# A nanobody against a TAPETUM DETERMINANT 1-like protein

The target was a TAPETUM DETERMINANT 1-like protein from the Pentapetalae group of flowering plants, possibly a single domain of it. The site combined a strand with a neighbouring loop.

Target sequence: MKIRSTLTSSLLFLGILAFVAAGERSEARRMLEDKCRKSDIEINQSPTVPLPSGIPTYKVEIANTCVSGCNISNIHLSCGGFSSARLINPTIFKRLSYNDCLVNDGKPLSSGAIISFDYANSFRYVLSVSSVACV

Starting nanobody: QVQLVESGGGLVQAGGSLRLSCAASGFTDGISEMAWYRQAPGKEREWVAAIAVGSGRTRYADSVKGRFTISRDNAKNTVYLQMNSLKPEDTAVYYCNVKVDLGLGGSIRYWGQGTQVTVSA

Co-folded model of the target and the binder:
Amino acid sequence: MKIRSTLTSSLLFLGILAFVAAGERSEARRMLEDKCRKSDIEINQSPTVPLPSGIPTYKVEIANTCVSGCNISNIHLSCGGFSSARLINPTIFKRLSYNDCLVNDGKPLSSGAIISFDYANSFRYVLSVSSVACV
Amino acid sequence: QVQLVESGGGLVQAGGSLRLSCAASGFTDGISEMAWYRQAPGKEREWVAAIAVGSGRTRYADSVKGRFTISRDNAKNTVYLQMNSLKPEDTAVYYCNVKVDLGLGGSIRYWGQGTQVTVSA
Repeated sequence: MKIRSTLTSSLLFLGILAFVAAGERSEARRMLEDKCRKSDIEINQSPTVPLPSGIPTYKVEIANTCVSGCNISNIHLSCGGFSSARLINPTIFKRLSYNDCLVNDGKPLSSGAIISFDYANSFRYVLSVSSVACV
Repeated sequence: QVQLVESGGGLVQAGGSLRLSCAASGFTDGISEMAWYRQAPGKEREWVAAIAVGSGRTRYADSVKGRFTISRDNAKNTVYLQMNSLKPEDTAVYYCNVKVDLGLGGSIRYWGQGTQVTVSA
């Protein structure tokens, strides 16, 4: 349901605000200027309506939680042998090779933005950020 | 470079009105939906209203139905929220939200920085 997906996005946004407060109180971070970090990209998965065939589906939301307004590009995920019985727009998410998936076709994801897609597989993939580039 | 710029927030007495605006710029892919959300202190962010760009269909949360009106300027990619008969419980930061559908069930949602609305008793 669109509203519940929106609530998930709101929870990610709340995480951004809490992280900024904690980061600003660290004395080490005051002395270092970070444009962006892998941890600024948060990934959530939740089950959704299975395919008519009964194959499970999962909604993936990938959020840029950078509170300083940084844009993050070239987001790569460790994704194992990722595959989906449901077609995914490759400009949103695609596997480049084993355990290397590209988000948003490498284009910048602006601060606060959330990209989402569904995949279908009996196997729920562990998705984690492997690399990013700061814009 | 995408930008969402909210304006129109402020302090108003209960029963009063405010009109929020959100100007969307830098979008190269077509916007499919524009919406308003709000977050009161200590509460989760909640959806308030949405307008579909293609159809113009509007939708509202039950808590604001009949009091708030969402509208869009088709020429300017600007969405408005007319808020009438304001109540203290409407006090929140109001966020503009834009959805771009990219097909095959994929999408990107963008958020503004928010504008404060405070309704005094």

Numbering runs sequentially along each chain rather than following an antibody scheme. All structures and effects came from computation, and none was measured experimentally.

The nanobody initially used its CDR3 loop to contact the target's strand at Ala113 to Ser116 and its loop at Leu87 to Ile92. Each mutant was built on the best design so far, the incumbent, and compared with it. Mutated residues always belong to the binder.

## CDR3 across the target's loop and strand

The first mutant combined Leu104 to Ile with Tyr110 to Lys. Leu104 had rested against target Leu87, Ile88 and Asn89, and Tyr110 against target Ala113. As I read the prediction, this was a large loss for binding. No reliable binding geometry emerged. Branching nearer the backbone and replacing a ring with a charge may each have disturbed nonpolar packing.

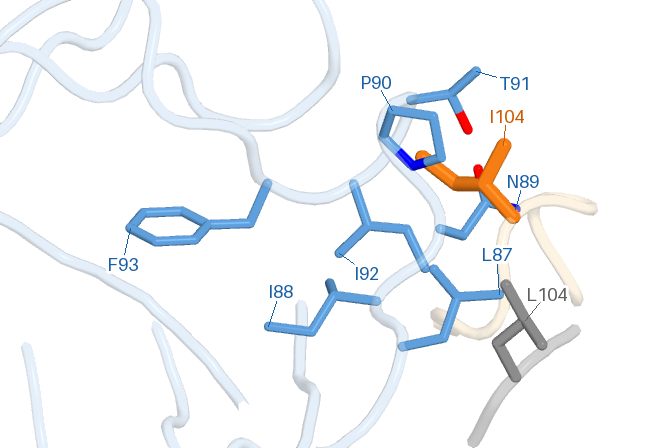
Leu104 to Ile near target Leu87, Ile88 and Asn89, with the old side chain gray, the new one orange and target residues blue. These views use one predicted model apiece and draw its polar contacts as dashes; only those that persist from model to model count as bonds in the text.

Next came Ser107 to Val, Ile108 to Tyr and Arg109 to Val. Ser107 and Arg109 had made backbone-to-backbone hydrogen bonds with target Ser116 and Ile114, while Ile108 lay against target Ile115. With these installed, the nanobody was predicted to be a far inferior binder. Its placement became uncertain. Side chains in a strand point alternately to either face, so Tyr108 may have crowded the face meeting Ile115.

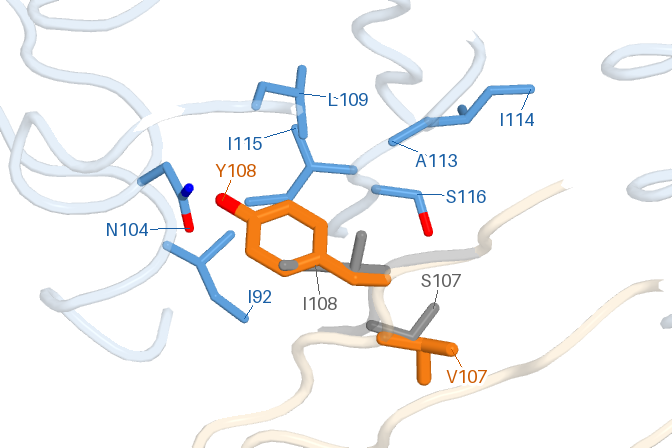
Ile108 to Tyr and Ser107 to Val beside target Ile114, Ile115 and Ser116.

Arg59 to Gln, Gly106 to Asp and Arg109 to Gln were examined together. Arg59, in CDR2, had no lasting target contact, Gly106 grazed target Ile92, Ser116 and Phe117, and Arg109 paired with target Ile114. Predicted binding was greatly diminished, with no dependable pose. Aspartate may have been a poor neighbour for the nonpolar Ile92 and Phe117.

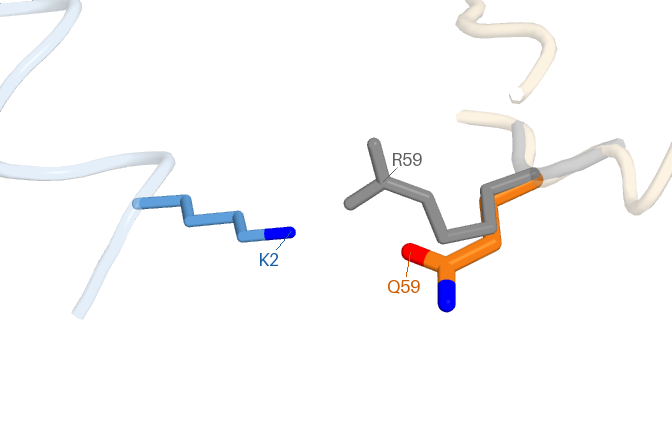
Arg59 to Gln, shown with target Lys2.

Gly106 to Leu and Ser107 to Ile added hydrophobic bulk where the binder brushed target Phe117 and bonded to target Ser116. This mutant showed a large loss in computed affinity and could not be placed confidently. Since charged and nonpolar replacements had both appeared in losing mutants, position 106 may have needed glycine's smallness or flexibility.

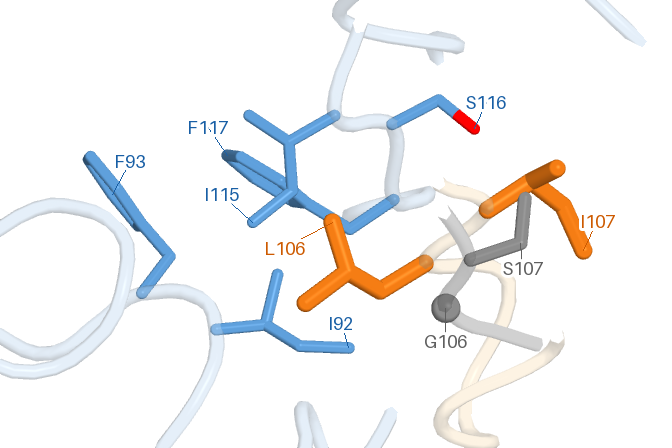
Ser107 to Ile and Gly106 to Leu near target Ile92, Ser116 and Phe117.

Lys99 to Glu reversed a charge with no steady target partner, while Gly103 to Val enlarged a residue that skimmed target Asn89 and Ile92. The binder bearing both was expected to stick far worse than the incumbent. No clear pose remained. Valine restricts the backbone and may have distorted the turn in CDR3.

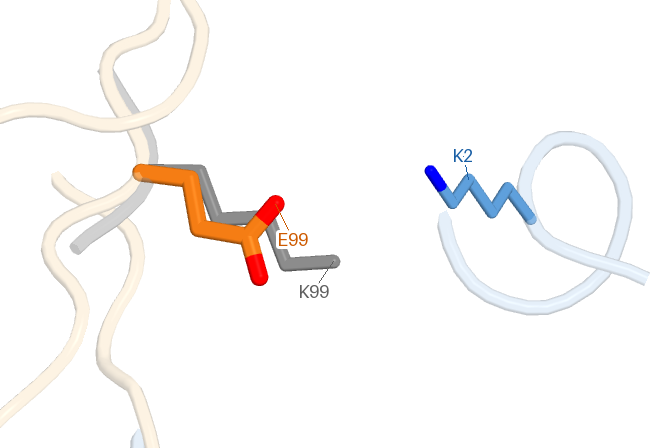
Lys99 to Glu, shown with target Lys2.

Gly103 to Ala made a smaller addition beside target Asn89 and Ile92, together with Ser107 to Met opposite target Ser116. The prediction flagged this pair as probably much looser than the incumbent, without a trustworthy pose. Even a methyl group may have been unwelcome at 103, although the long methionine could equally have been responsible.

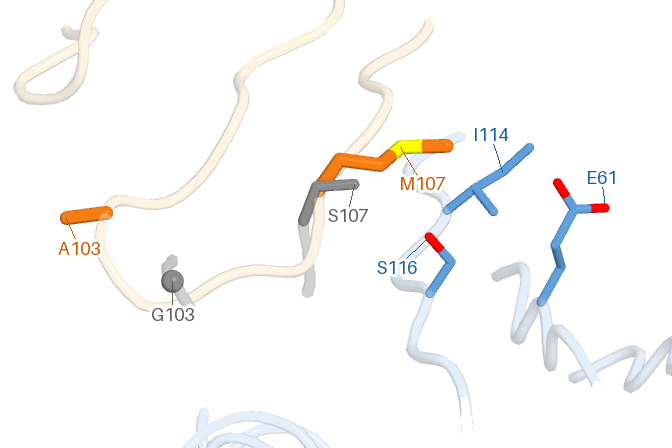
Ser107 to Met and Gly103 to Ala, with target Glu61, Ile114 and Ser116.

## The strand pairing and the turn before it

Ser107 to Thr and Ile108 to Phe altered the residues facing target Ser116 and Ile115. To my eye, the computed result was a major loss for binding. The complex had no well-defined arrangement. As with tyrosine, a ring at 108 may have fitted against Ile115 less well than isoleucine.

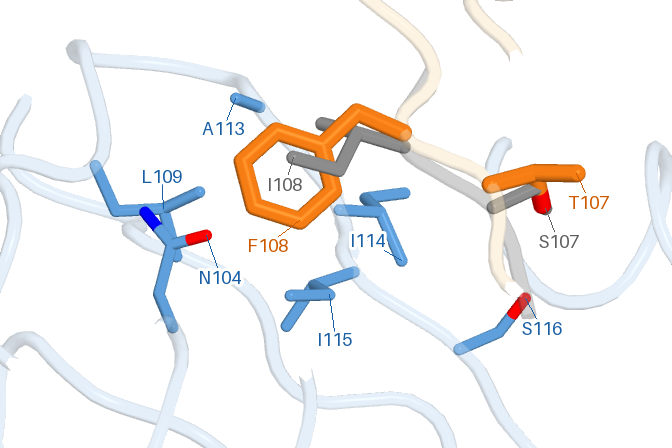
Ile108 to Phe and Ser107 to Thr beside target Ile115 and Ser116.

Another mutant carried Arg59 to Gly, Leu102 to Pro and Gly106 to Leu. Arg59 lacked a steady partner and Gly106 made only glancing contacts, but Leu102 touched target Ile92 and hydrogen-bonded through its backbone to target Asn89. With these in place, the modelled binder was far inferior and lacked a credible pose. Proline stiffens the backbone and has no amide hydrogen, so it may have disrupted the Asn89 bond.

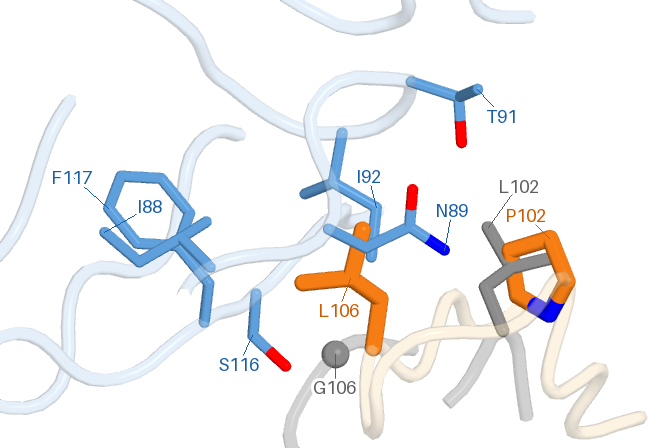
Gly106 to Leu and Leu102 to Pro near target Asn89, Ile92 and Phe117.

Gly105 to Trp was examined with Ser107 to Leu. Gly105 had lightly touched target Ser116 and Phe117, next to Ser107's bond with Ser116. Computed binding fell sharply, and no convincing placement was found. The turn may have had no room for tryptophan.

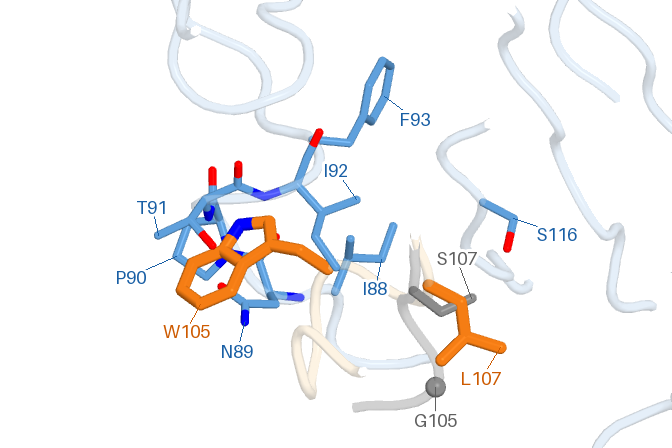
Ser107 to Leu and Gly105 to Trp near target Asn89, Ile92 and Ser116.

Leu102 to Tyr and Ser107 to Thr changed the residues meeting target Asn89 and Ile92 on one side and target Ser116 on the other. This mutant showed a gain in predicted affinity and became the incumbent. Both backbone hydrogen bonds survived, Tyr102 packed against Asn89 as well as Ile92, and binder Gln1 gained a hydrogen bond to target Asn71. The ring probably covered more of the loop, while threonine suits strands, but the credit could not be divided. Thr107's presence here also cast more suspicion on Phe108 in the earlier loss.

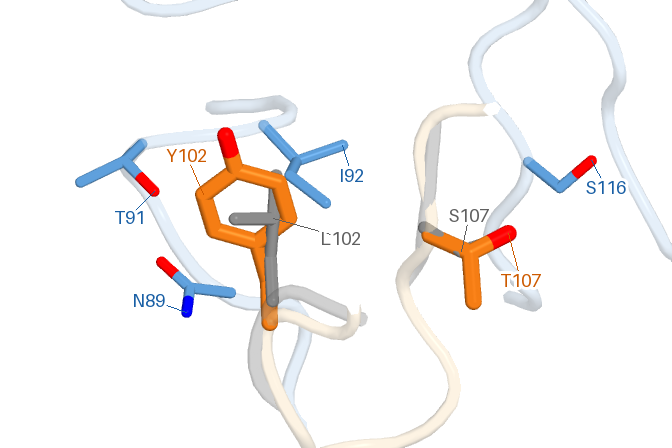
Ser107 to Thr and Leu102 to Tyr with target Asn89, Thr91, Ile92 and Ser116.

Onto this design went Gly54 to Ser, Lys99 to Glu and Arg109 to Val. Of the old residues, only Arg109 had a steady contact, its backbone bond to target Ile114. The binder bearing all three was predicted to stick better than the incumbent, and replaced it. Val109 kept that bond, while Ser54 and Glu99 had no persistent target partners, so the contacts did not explain the gain. Valine's preference for strands may have helped. Glu99 and Val109 had both appeared in losing mutants, a reminder that a combination's result need not apply to each member.

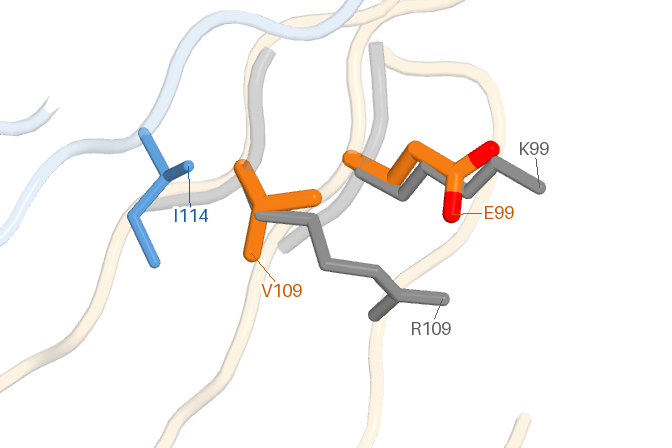
Arg109 to Val and Lys99 to Glu, shown with target Ile114.

## CDR1 and the flanks of CDR3

Asp29 to Trp, Thr107 to His and Tyr110 to Ser followed. In the incumbent, Asp29 of CDR1 formed a salt bridge with target Lys107, binder Thr107 paired with target Ser116, and Tyr110 covered target Ala113. The prediction marked this mutant as probably far looser, with no settled pose. Removing both the bridge's negative charge and the ring over Ala113 plausibly cost two supports at once.

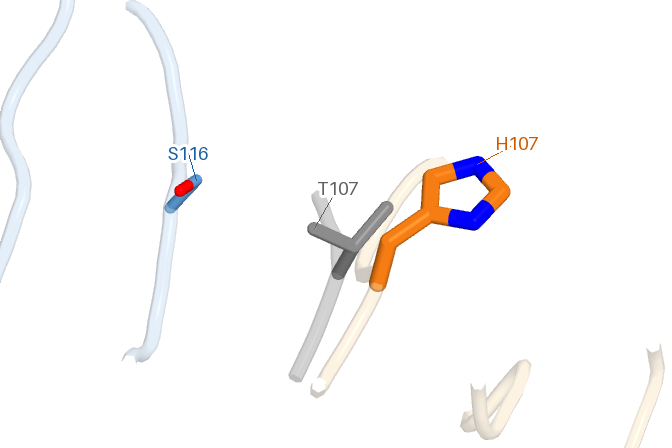
Thr107 to His opposite target Ser116.

Tyr102 to Leu, Gly105 to Asp and Ile108 to Ser changed the contact with target Asn89 and Ile92, the turn near target Phe117, and the packing on target Ile115. I read the prediction as a heavy loss for binding. The pose was unresolved. Leu102 had been compatible with the starting pose, so suspicion fell more on the charge in the turn and on a serine too small and polar to cover Ile115.

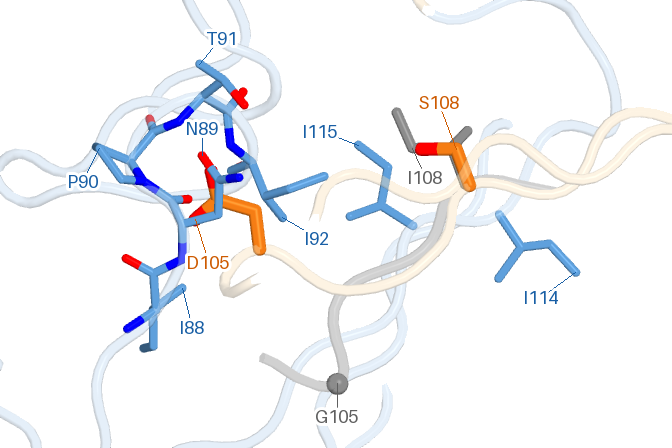
Ile108 to Ser and Gly105 to Asp near target Ile92, Ile114 and Ile115.

Tyr102 to Ala removed the ring lying on target Asn89 and Ile92, and Val109 to Leu lengthened the residue paired with target Ile114. With both installed, the nanobody was predicted to be an inferior binder, though it retained a pose. Both backbone bonds persisted and Ala102 still touched Ile92, but the packing on Asn89 disappeared. That lost coverage was a likely cause, although Leu109 may have contributed.

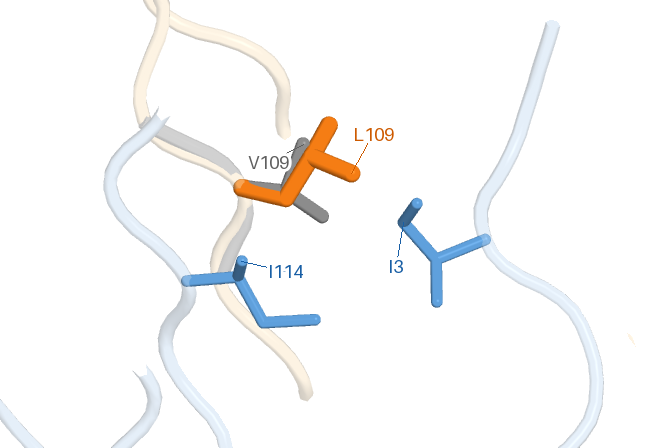
Val109 to Leu, shown with target Ile3 and Ile114.

## Packing on the target's loop

Tyr102 to Leu and Thr107 to Ser, which restored the original residues at target Asn89 and Ser116, were examined with Leu104 to Gly, which removed the side chain lying on target Leu87, Ile88 and Asn89. Modelled binding was greatly weakened, and the nanobody could not be positioned reliably. Because both restored residues had supported a pose before, the loss of Leu104 was the strongest suspect.

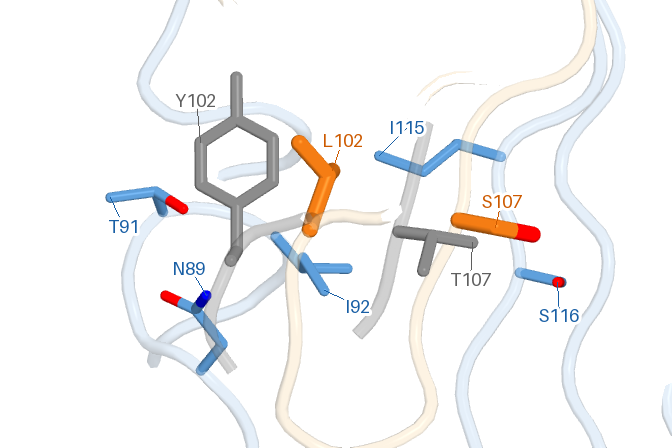
Thr107 to Ser and Tyr102 to Leu with target Asn89, Ile92 and Ser116.

Tyr102 to Pro and Tyr110 to Asn replaced the ring on target Asn89 and Ile92 and the one on target Ala113. This mutant showed a steep drop in predicted affinity and no secure pose. Alanine had preserved the backbone bond at 102, so proline's constraints may have mattered here, as may the lost cover over Ala113.

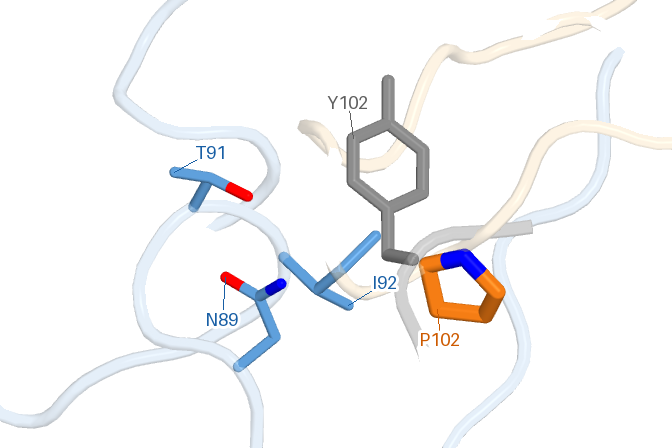
Tyr102 to Pro beside target Asn89, Thr91 and Ile92.

Ala52 to Ser, at a CDR2 position with no steady contact, accompanied Leu104 to Gly and Ile108 to Thr, whose old side chains met target Leu87 to Asn89 and target Ile115. The binder bearing them was expected to stick far worse than the incumbent. Its position was again uncertain, probably because nonpolar packing had been reduced on both the loop and the strand.

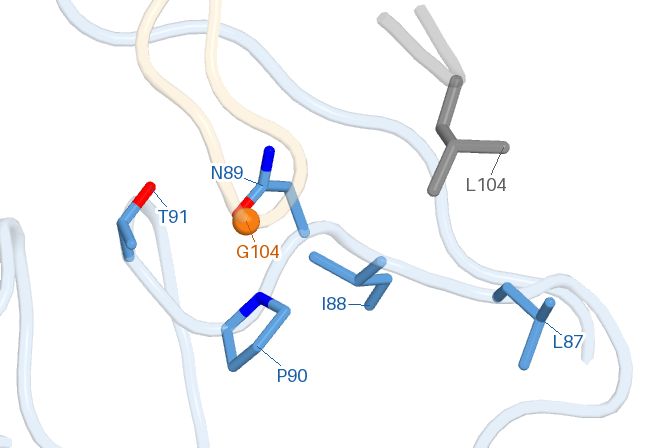
Leu104 to Gly beside target Leu87, Ile88 and Asn89.

## The whole interface

The best design carried Gly54 to Ser, Lys99 to Glu, Leu102 to Tyr, Ser107 to Thr and Arg109 to Val. It was predicted to bind far better than the start, with moderate confidence in its interface.

Final nanobody: QVQLVESGGGLVQAGGSLRLSCAASGFTDGISEMAWYRQAPGKEREWVAAIAVSSGRTRYADSVKGRFTISRDNAKNTVYLQMNSLKPEDTAVYYCNVEVDYGLGGTIVYWGQGTQVTVSA

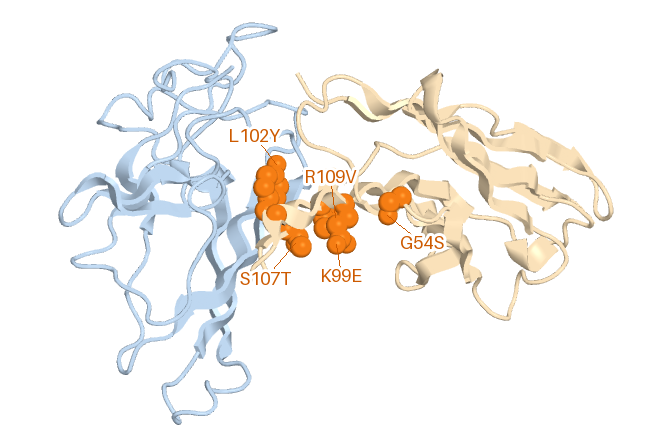
The final complex, with the target pale blue, the binder pale orange and side chains that differ from the start as orange spheres.

The predictions favored a CDR3 that paired with the target's strand while covering its loop. Along the strand, they favored β-branched Thr107 and Val109 in the binder, bonded through their backbones to target Ser116 and Ile114, with aliphatic Ile108 on target Ile115 and aromatic Tyr110 on target Ala113. At the loop, they favored the ring of binder Tyr102 over target Asn89 and Ile92, and binder Leu104 against target Leu87 to Asn89. Acidic Asp29 in CDR1 complemented target Lys107.

The predictions disfavored mutants that replaced binder glycines 103, 105 or 106, put proline at 102, or put a large side chain at 107. The same held for aromatic or small polar residues at 108, and for giving up Leu104 or Tyr110. Every mutation was tested alongside others, so these preferences remained inferences from combinations.